Design review: a 70-residue minibinder against a lipocalin-domain protein from Pomacea canaliculata

The binder covers one face and edge of a small barrel of strands. This surface is mixed: greasy and aromatic side chains sit beside a rim of charged ones, with two short helices at one side. The target is a lipocalin/cytosolic fatty-acid binding domain-containing protein, from a family whose barrels typically hold small greasy molecules. Nothing here was measured; the structures and the outcomes both came from a predictive model.

Target sequence: MEAYTGTWELVKEESTGVEEFIEAYADMPDMEKKRLRHSSSTLTYRRDGDQWFVDSVSGDRTDTMELCLGKEYSYEFGSSEAKATATIENGKIVGTHTSKDKVIKSVSYITGDRLIMEITANGVTMVTKYKRQS
Starting binder sequence: GKRRKMSPEEMVRALSTLPNIQHKPNFLAQFSAEQLKELLREQYAHFNPEMLAVIIFIIFELEEEEEEEQ

In silico complex, binder last:
Amino acid sequence: MEAYTGTWELVKEESTGVEEFIEAYADMPDMEKKRLRHSSSTLTYRRDGDQWFVDSVSGDRTDTMELCLGKEYSYEFGSSEAKATATIENGKIVGTHTSKDKVIKSVSYITGDRLIMEITANGVTMVTKYKRQS
Amino acid sequence: GKRRKMSPEEMVRALSTLPNIQHKPNFLAQFSAEQLKELLREQYAHFNPEMLAVIIFIIFELEEEEEEEQ
């Protein structure tokens, strides 16, 4: 986990499968397919005691999320519940979310000065890449 | 407040006031599936994979509920 520490900036031109992945769960007008839009984005991984956090920044907005590593957690929405785990395997963060008969898997890892984040839902994979910010 | 008119940027701003992963799904479940799809289209890069999974599951549940009502 210590290798993740720091701030990472999105590299849109190196990311792949974004349009296909989003289209699997959301219709994309042809214009949006050509211009797939987002503000500049960074992720900051930091530790406070034994707890890890990820700060996401887009424009002037910051969102902080507590990472739940090495144990299962659950969350509810409407009448449904999902269960999730995130574990460290060979330096990779491997996540699994399940609800009913559906599974979403994720893998995050470091290659050189890149943080790679992969998410797979129903066989469709999106890969987003971030470069270490100075 | 009329959450039905909240833009993707406004949704991200509101999420920043809910640091706990367990509170964010309850907030997001108050929107329509179409609003959450727009959030995904416009703000996917703002979210780590764990949050993306949350958004997708909520979209899927809301669409199943809508299909059952038809």
């Amino acid at each position: 986990m210590e290798a993740y520490t720091g701030t990472w900036e999105l590299v849109k031109e190196e990311s792949t499968g974004v349009e296909e992945f989003i289209e699997a769960y959301a219709d994309m007008p042809d214009m949006e397919k050509k211009r797939l839009r987002h503000s500049s984005s960074t992720l900051t991984y930091r530790r406070d005691g034994d707890q890890w956090f990820v700060d996401s920044v887009s424009g002037d907005r910051t969102d902080t999320m507590e990472l739940c590593l090495g144990k299962e957690y659950s969350y509810e929405f409407g009448s449904s519940e999902a269960k999730a785990t995130a574990t460290i395997e060979n330096g990779k963060i491997v996540g699994t979310h399940t609800s009913k008969d559906k599974v979403i898997k994720s893998v995050s890892y470091i290659t050189g000065d890149r943080l790679i984040m992969e998410i797979t839902a129903n066989g469709v994979t999106m890969v987003t890449k971030y470069k270490r910010q100075s | 407040g009329k959450r039905r008119k909240m833009s993707p940027e406004e949704m991200v701003r509101a999420l920043s006031t809910l640091p706990n992963i367990q509170h964010k799904p309850n907030f997001l479940a108050q929107f329509s599936a179409e609003q959450l799809k727009e959030l995904l289209r416009e703000q996917y890069a703002h979210f780590n994979p764990e949050m993306l999974a949350v958004i997708i599951f909520i979209i899927f549940e809301l669409e199943e509920e809508e299909e059952e009502e038809q």

The binder is a bundle of four helices. In the starting model, helix 2 ran along target residues Y73 to F77, with K24 paired to D63. Helix 3 placed Y44 among V18, I22, L36 and M126. Helix 4 laid F57 across F77, H97, K102 and I104, and its E61 and E64 faced the target's K100 and K102. Each candidate below was built on the running best and compared with it.

The first candidate carried R41L+Y44Q+H46L+I58V. On helix 3, R41 had formed a salt bridge with target E32, Y44 had sat in its greasy cluster, and H46 had bonded to S56 and S58. On helix 4, I58 had touched F77. Re: these four mutations on this binder, it was predicted to bind the target just like the running best, which stayed as it was. L41 lost the salt bridge and Q44 kept only I22 and L36, while L46 gained contact with R61 and T62. Losses and gains may simply have balanced.

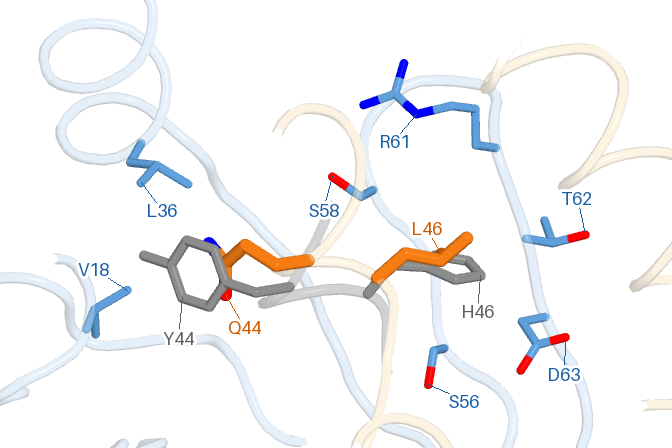
Y44Q and H46L near target residues V18, L36, S56, S58, R61, T62 and D63, with the old side chains gray, the new ones orange and the target blue. Each close-up shows one of several predicted models, with close polar atoms joined by dashes; the text counts only contacts that most of the models share.

The next candidate was L40E+E61R. L40, on helix 3, had rested on target I22; E61, near the end of helix 4, had bonded to S80 and paired with K100. L40E+E61R, predicted call: worse. It was set aside. E40 still touched I22, but R61 now faced K100 with the same charge. That repulsion is a likely cause, though L40E was not tested apart from it.

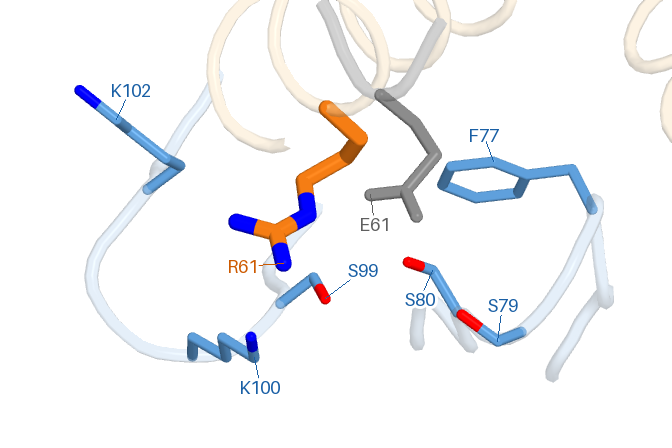
E61R near target residues F77, S79, S80, S99, K100 and K102.

P49A came alone. P49 opened helix 4 and had touched target residues S106, M117 and I119. The mutation was evaluated for its effect on predicted binding, and the call was favorable; A49 was carried forward. The new residue kept only M117, while the binder's Y44 and A45 now reached L10. The smaller side chain probably let the neighboring helices settle closer, since its own contacts shrank.

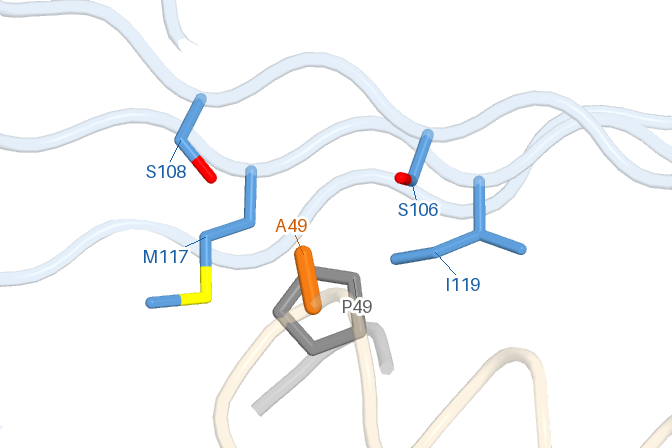
P49A near target residues S106, S108, M117 and I119.

A29F+A45V followed. A29, on helix 2, had touched target F77; A45, on helix 3, had touched L10, with its backbone bonded to Y130. With both in the binder, predicted affinity for the target fell, and the running best was kept. F29 added G78, but V45 moved to S39 and S41, its backbone bond shifted to S41, and Y44 lost L10. Extra bulk in a close-fitting spot is a plausible reason, at either position.

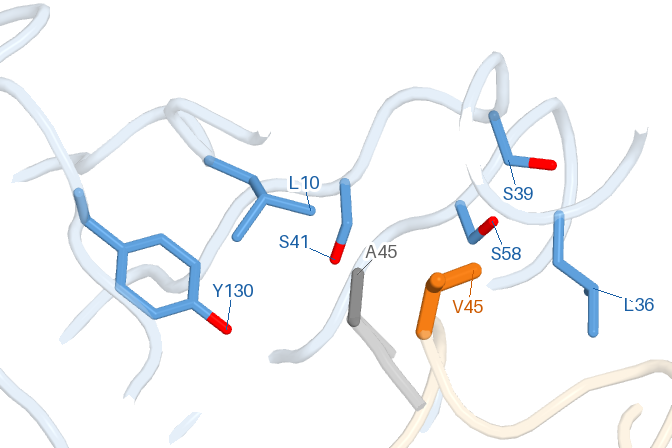
A45V near target residues L10, L36, S39, S41, S58 and Y130.

H46N+A49H was next. H46 had bonded to target S56 and D63, and A49 had touched M117. In this assessment, the binder was predicted to underperform the running best, so neither mutation was kept. N46 held only S58, through a bond to its backbone. H49 gained I119, M126 and a bond to T128, so more contacts did not mean a better prediction. The larger side chain at 49 may have crowded the site, but the pair cannot be separated.

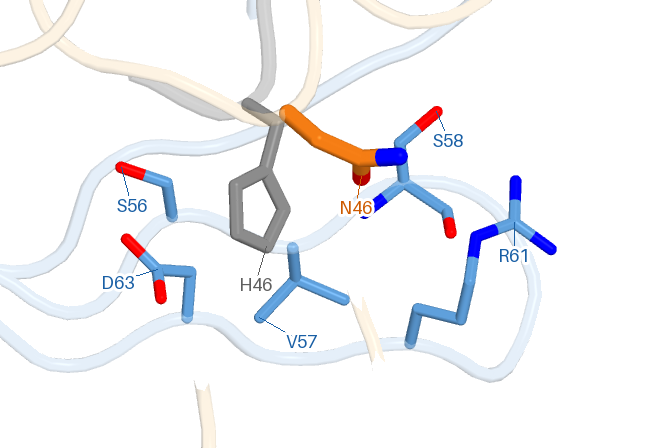
H46N near target residues S56, V57, S58, R61 and D63.

L15Y+K37F changed helices 1 and 3. L15 had only grazed target D63, while K37 had bonded to the backbone of Y25 and lain against Y25 and A26. Re: this pair, the binder was predicted to bind the target more loosely, and it was dropped. Y15 rested on D63, and F37 added I22 but could no longer make the bond to Y25. Losing that polar link may have mattered; elsewhere, E50 also lost its bonds to H97 and S106.

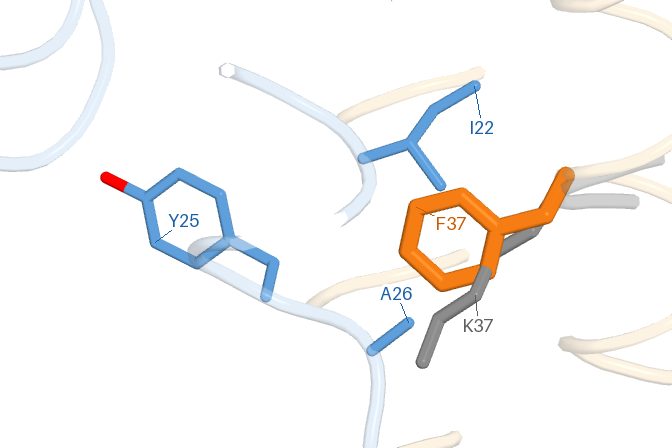
K37F near target residues I22, Y25 and A26.

R4L+A49P+L52I+F60W came next. R4, in the leading loop, had no lasting contact. On helix 4, A49 had touched target M117, L52 had touched I119, and F60 had covered Y25, K102, I104 and A121. R4L+A49P+L52I+F60W, predicted call: worse. The running best stood. P49 regained S106 and I119, I52 added F21, and W60 exchanged A121 for N122. The return of proline is the likeliest cause, since replacing it alone had been predicted to help, but the other three may have contributed.

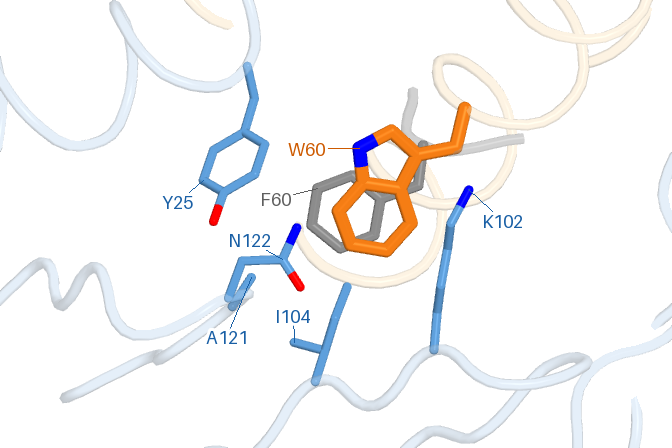
F60W near target residues Y25, K102, I104, A121 and N122.

The following candidate was R13D+A29F+A45I+A49L. R13, on helix 1, had lain near target R61 despite their matching charge; A29 had touched F77, A45 L10, and A49 M117. The set was evaluated for its effect on binding, and the predicted call was unfavorable, so it was not adopted. D13 formed a salt bridge with R61, F29 reached G78, and L49 covered S106, M117 and I119, yet Y44 lost L10 and T128. Three alanines had grown at once, so crowding is the likely reason, outweighing the better-matched charge.

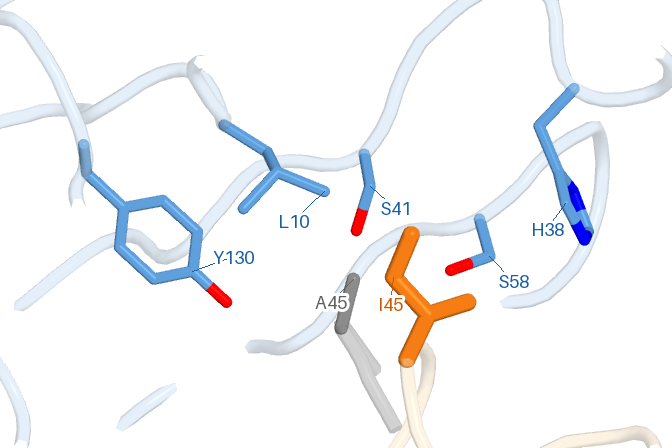
A45I near target residues L10, H38, S41, S58 and Y130.

Next was R41H+E42D+I58M+F60L. On helix 3, R41 had touched target M28 and M31, and E42 had only brushed L36. On helix 4, I58 had touched F77, and F60 had covered Y25, K102, I104 and A121. With all four in place, predicted affinity for the target fell, and they were left out. D42 gained a salt bridge with the target's R37 and M58 added Y75, but L60 kept only Y25. Losing the broad aromatic ring at 60 is a likely part of the cause.

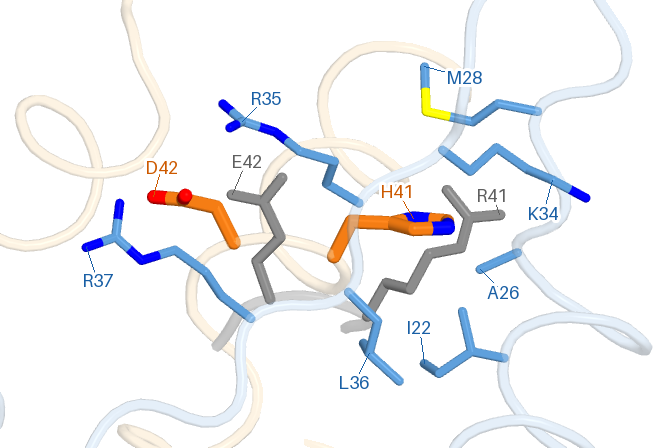
R41H and E42D near target residues I22, A26, M28, K34, R35, L36 and R37.

S16E+R41Q+E42Q+E64G came after that. S16, on helix 1, had touched target D63; R41 had touched M28 and M31; E42 had brushed L36; and E64, late in helix 4, had paired with K102. In this assessment, the binder was predicted to underperform the running best, which was retained. E16 added R61, Q41 moved to I22, and Q42 reached K34, while G64 touched nothing and E61 took up the pairing with K102. The lost negative charge at 64 may explain part of the drop.

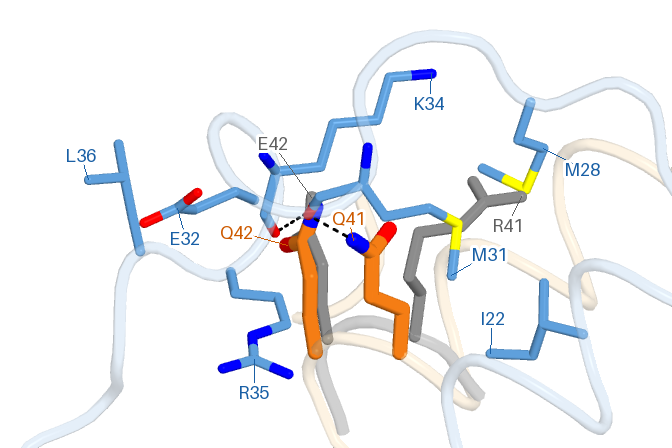
R41Q and E42Q near target residues I22, M28, M31, E32, K34, R35 and L36.

Q22N+F57M followed. Q22, on helix 2, had only grazed target S74. F57, in the middle of helix 4, had lain over H97, T98, S99, K102 and I104. Re: this pair, the binder was predicted to bind the target more tightly, and both mutations were carried forward. N22 still only grazed S74, while M57 kept every contact of F57 and added F77. A flexible, greasy side chain may fit this uneven patch better, though N22 could have helped.

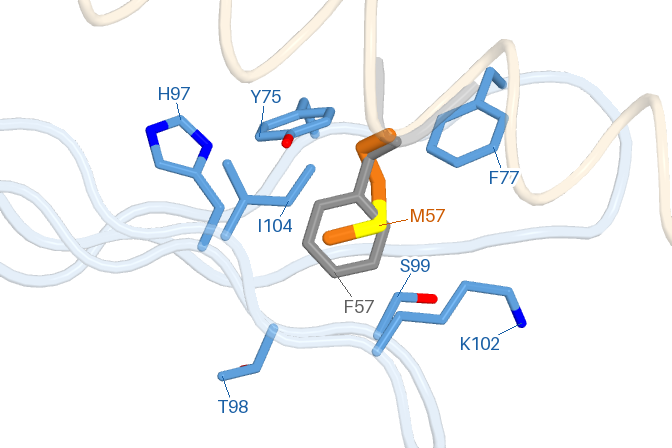
F57M near target residues Y75, F77, H97, T98, S99, K102 and I104.

K2E+V12F was next. Neither K2, in the leading loop, nor V12, on helix 1, had a lasting target contact. K2E+V12F, predicted call: no difference. The running best was unchanged. E2 still touched nothing. F12 settled on target D63, but H46 gave up D63 and S56 for S41 and S58. A greasy ring against a charged residue probably gains little.

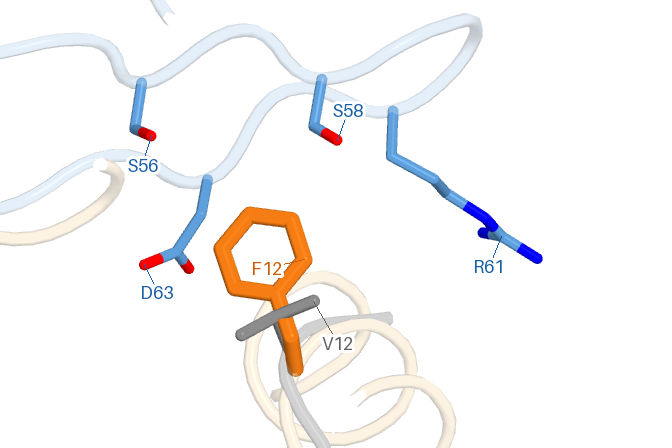
V12F near target residues S56, S58, R61 and D63.

K24R+P25A+A29V+N48P changed helix 2 and the loop before helix 4. K24 had paired with target D63 and bonded to the backbone of T64; P25 had touched Y75, A29 F77, and N48 V54. The four were evaluated for their effect on binding, and the predicted call was favorable, so all were carried forward. R24 kept the salt bridge, A25 and V29 kept their contacts, and P48 added M65. N22 now bonded to the backbone of E76. Proline may have stiffened the loop, but no single mutation can claim the gain.

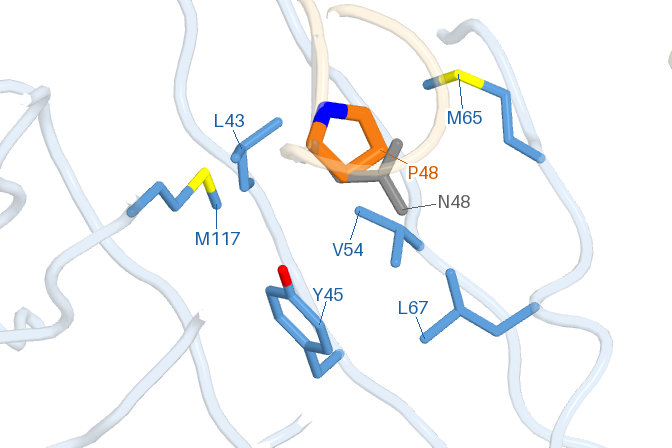
N48P near target residues L43, Y45, V54, M65, L67 and M117.

K37R was then tried alone. K37 had touched target I22 from helix 3. With arginine there, predicted affinity for the target held, and the running best stayed in place. R37 bonded to the backbone of F21, while E64 lost its salt bridge with K100. Both side chains are long and positively charged, which probably explains the small effect.

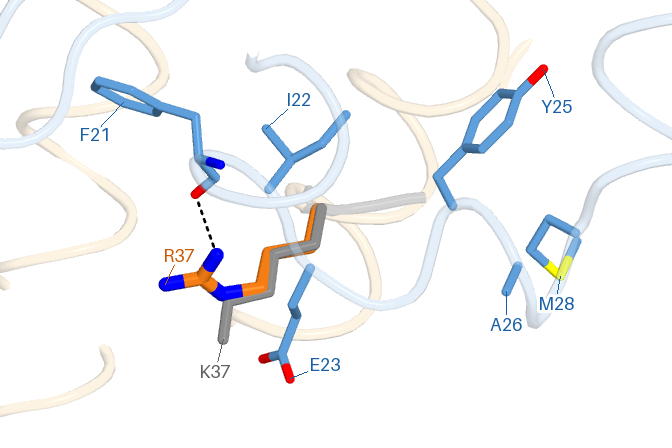
K37R near target residues F21, I22, E23, Y25, A26 and M28.

K2E+K37R repeated that change with another in the leading loop. K2 had touched nothing, and K37 had touched target I22. In this assessment, the binder was predicted to perform like the running best, so nothing was carried forward. E2 still made no contact. R37 bonded to the backbone of I22 and touched A26 as well. Position 2 probably lies too far from the target to matter.

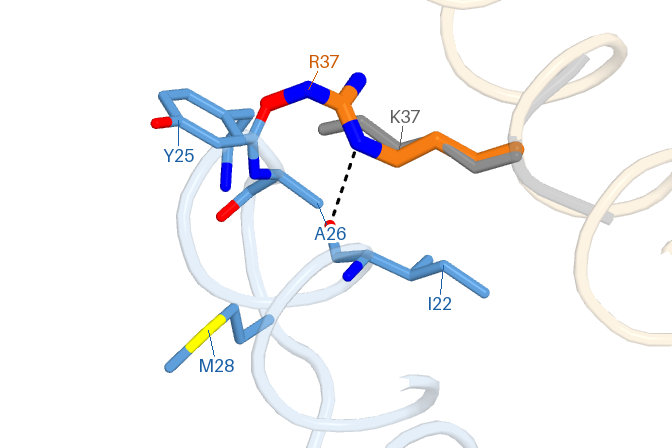
K37R, modelled together with K2E, near target residues I22, Y25, A26 and M28.

E9W+A25L changed helices 1 and 2. E9 had only grazed target R61, and A25 had touched Y75. Re: this pair, the binder was predicted to bind the target far more loosely, and it was rejected. W9 lay on R61 and L25 stayed on Y75, but I21 lost Y75 and N22 lost its bond to E76. The listed contacts do not account for so large a drop; added bulk may have shifted helix 2.

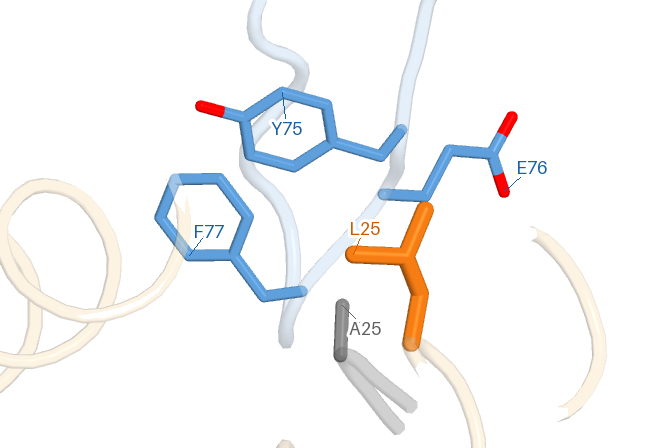
A25L near target residues Y75, E76 and F77.

The overall best was therefore the binder with Q22N, K24R, P25A, A29V, N48P, P49A and F57M, predicted to bind far better than the starting design.

Final binder sequence: GKRRKMSPEEMVRALSTLPNINHRANFLVQFSAEQLKELLREQYAHFPAEMLAVIIMIIFELEEEEEEEQ

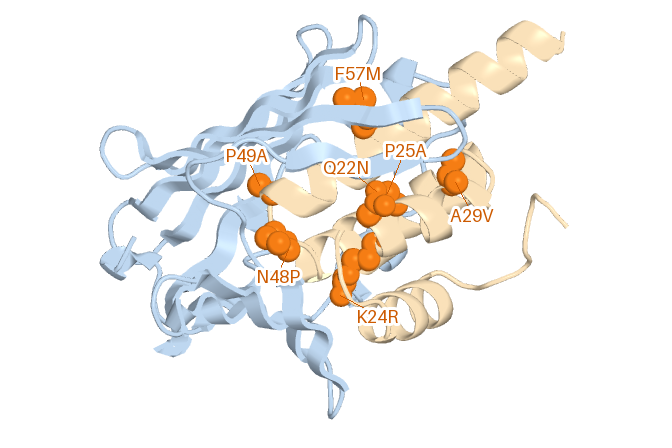
The whole final complex, with the target pale blue, the binder pale orange and the side chains that differ from the start shown as orange spheres.

The predictions favor a binder that fits this target closely and matches its charges. Helix 4 carries much of the interface. Position 49 should stay small: alanine was favored over proline in a direct comparison, and the candidates with histidine, leucine or restored proline all fared worse, though each had other changes. Position 57 wants a greasy side chain over F77, H97 and I104, with methionine favored alongside Q22N. Phenylalanine at 60 is the safer choice, since the sets with tryptophan or leucine fell. Glutamates at 61 and 64 suit the target's K100 and K102; the sets that replaced them with arginine or glycine did worse.

On helix 2, a positive charge at 24 suits D63. Small residues at 25 and 29 suit Y75 and F77: alanine and valine came with a gain, while leucine at 25 and phenylalanine at 29 appeared only in sets that fell. On helix 3, alanine at 45 is the safer choice beside L10, as valine and isoleucine both came with losses. Positions 2 and 37 look more forgiving, at least for K2E and K37R. What to avoid, on these predictions, is positive charge near K100 and extra bulk where helices 2, 3 and 4 already sit close. A longer list of contacts was not a reliable sign of a better binder.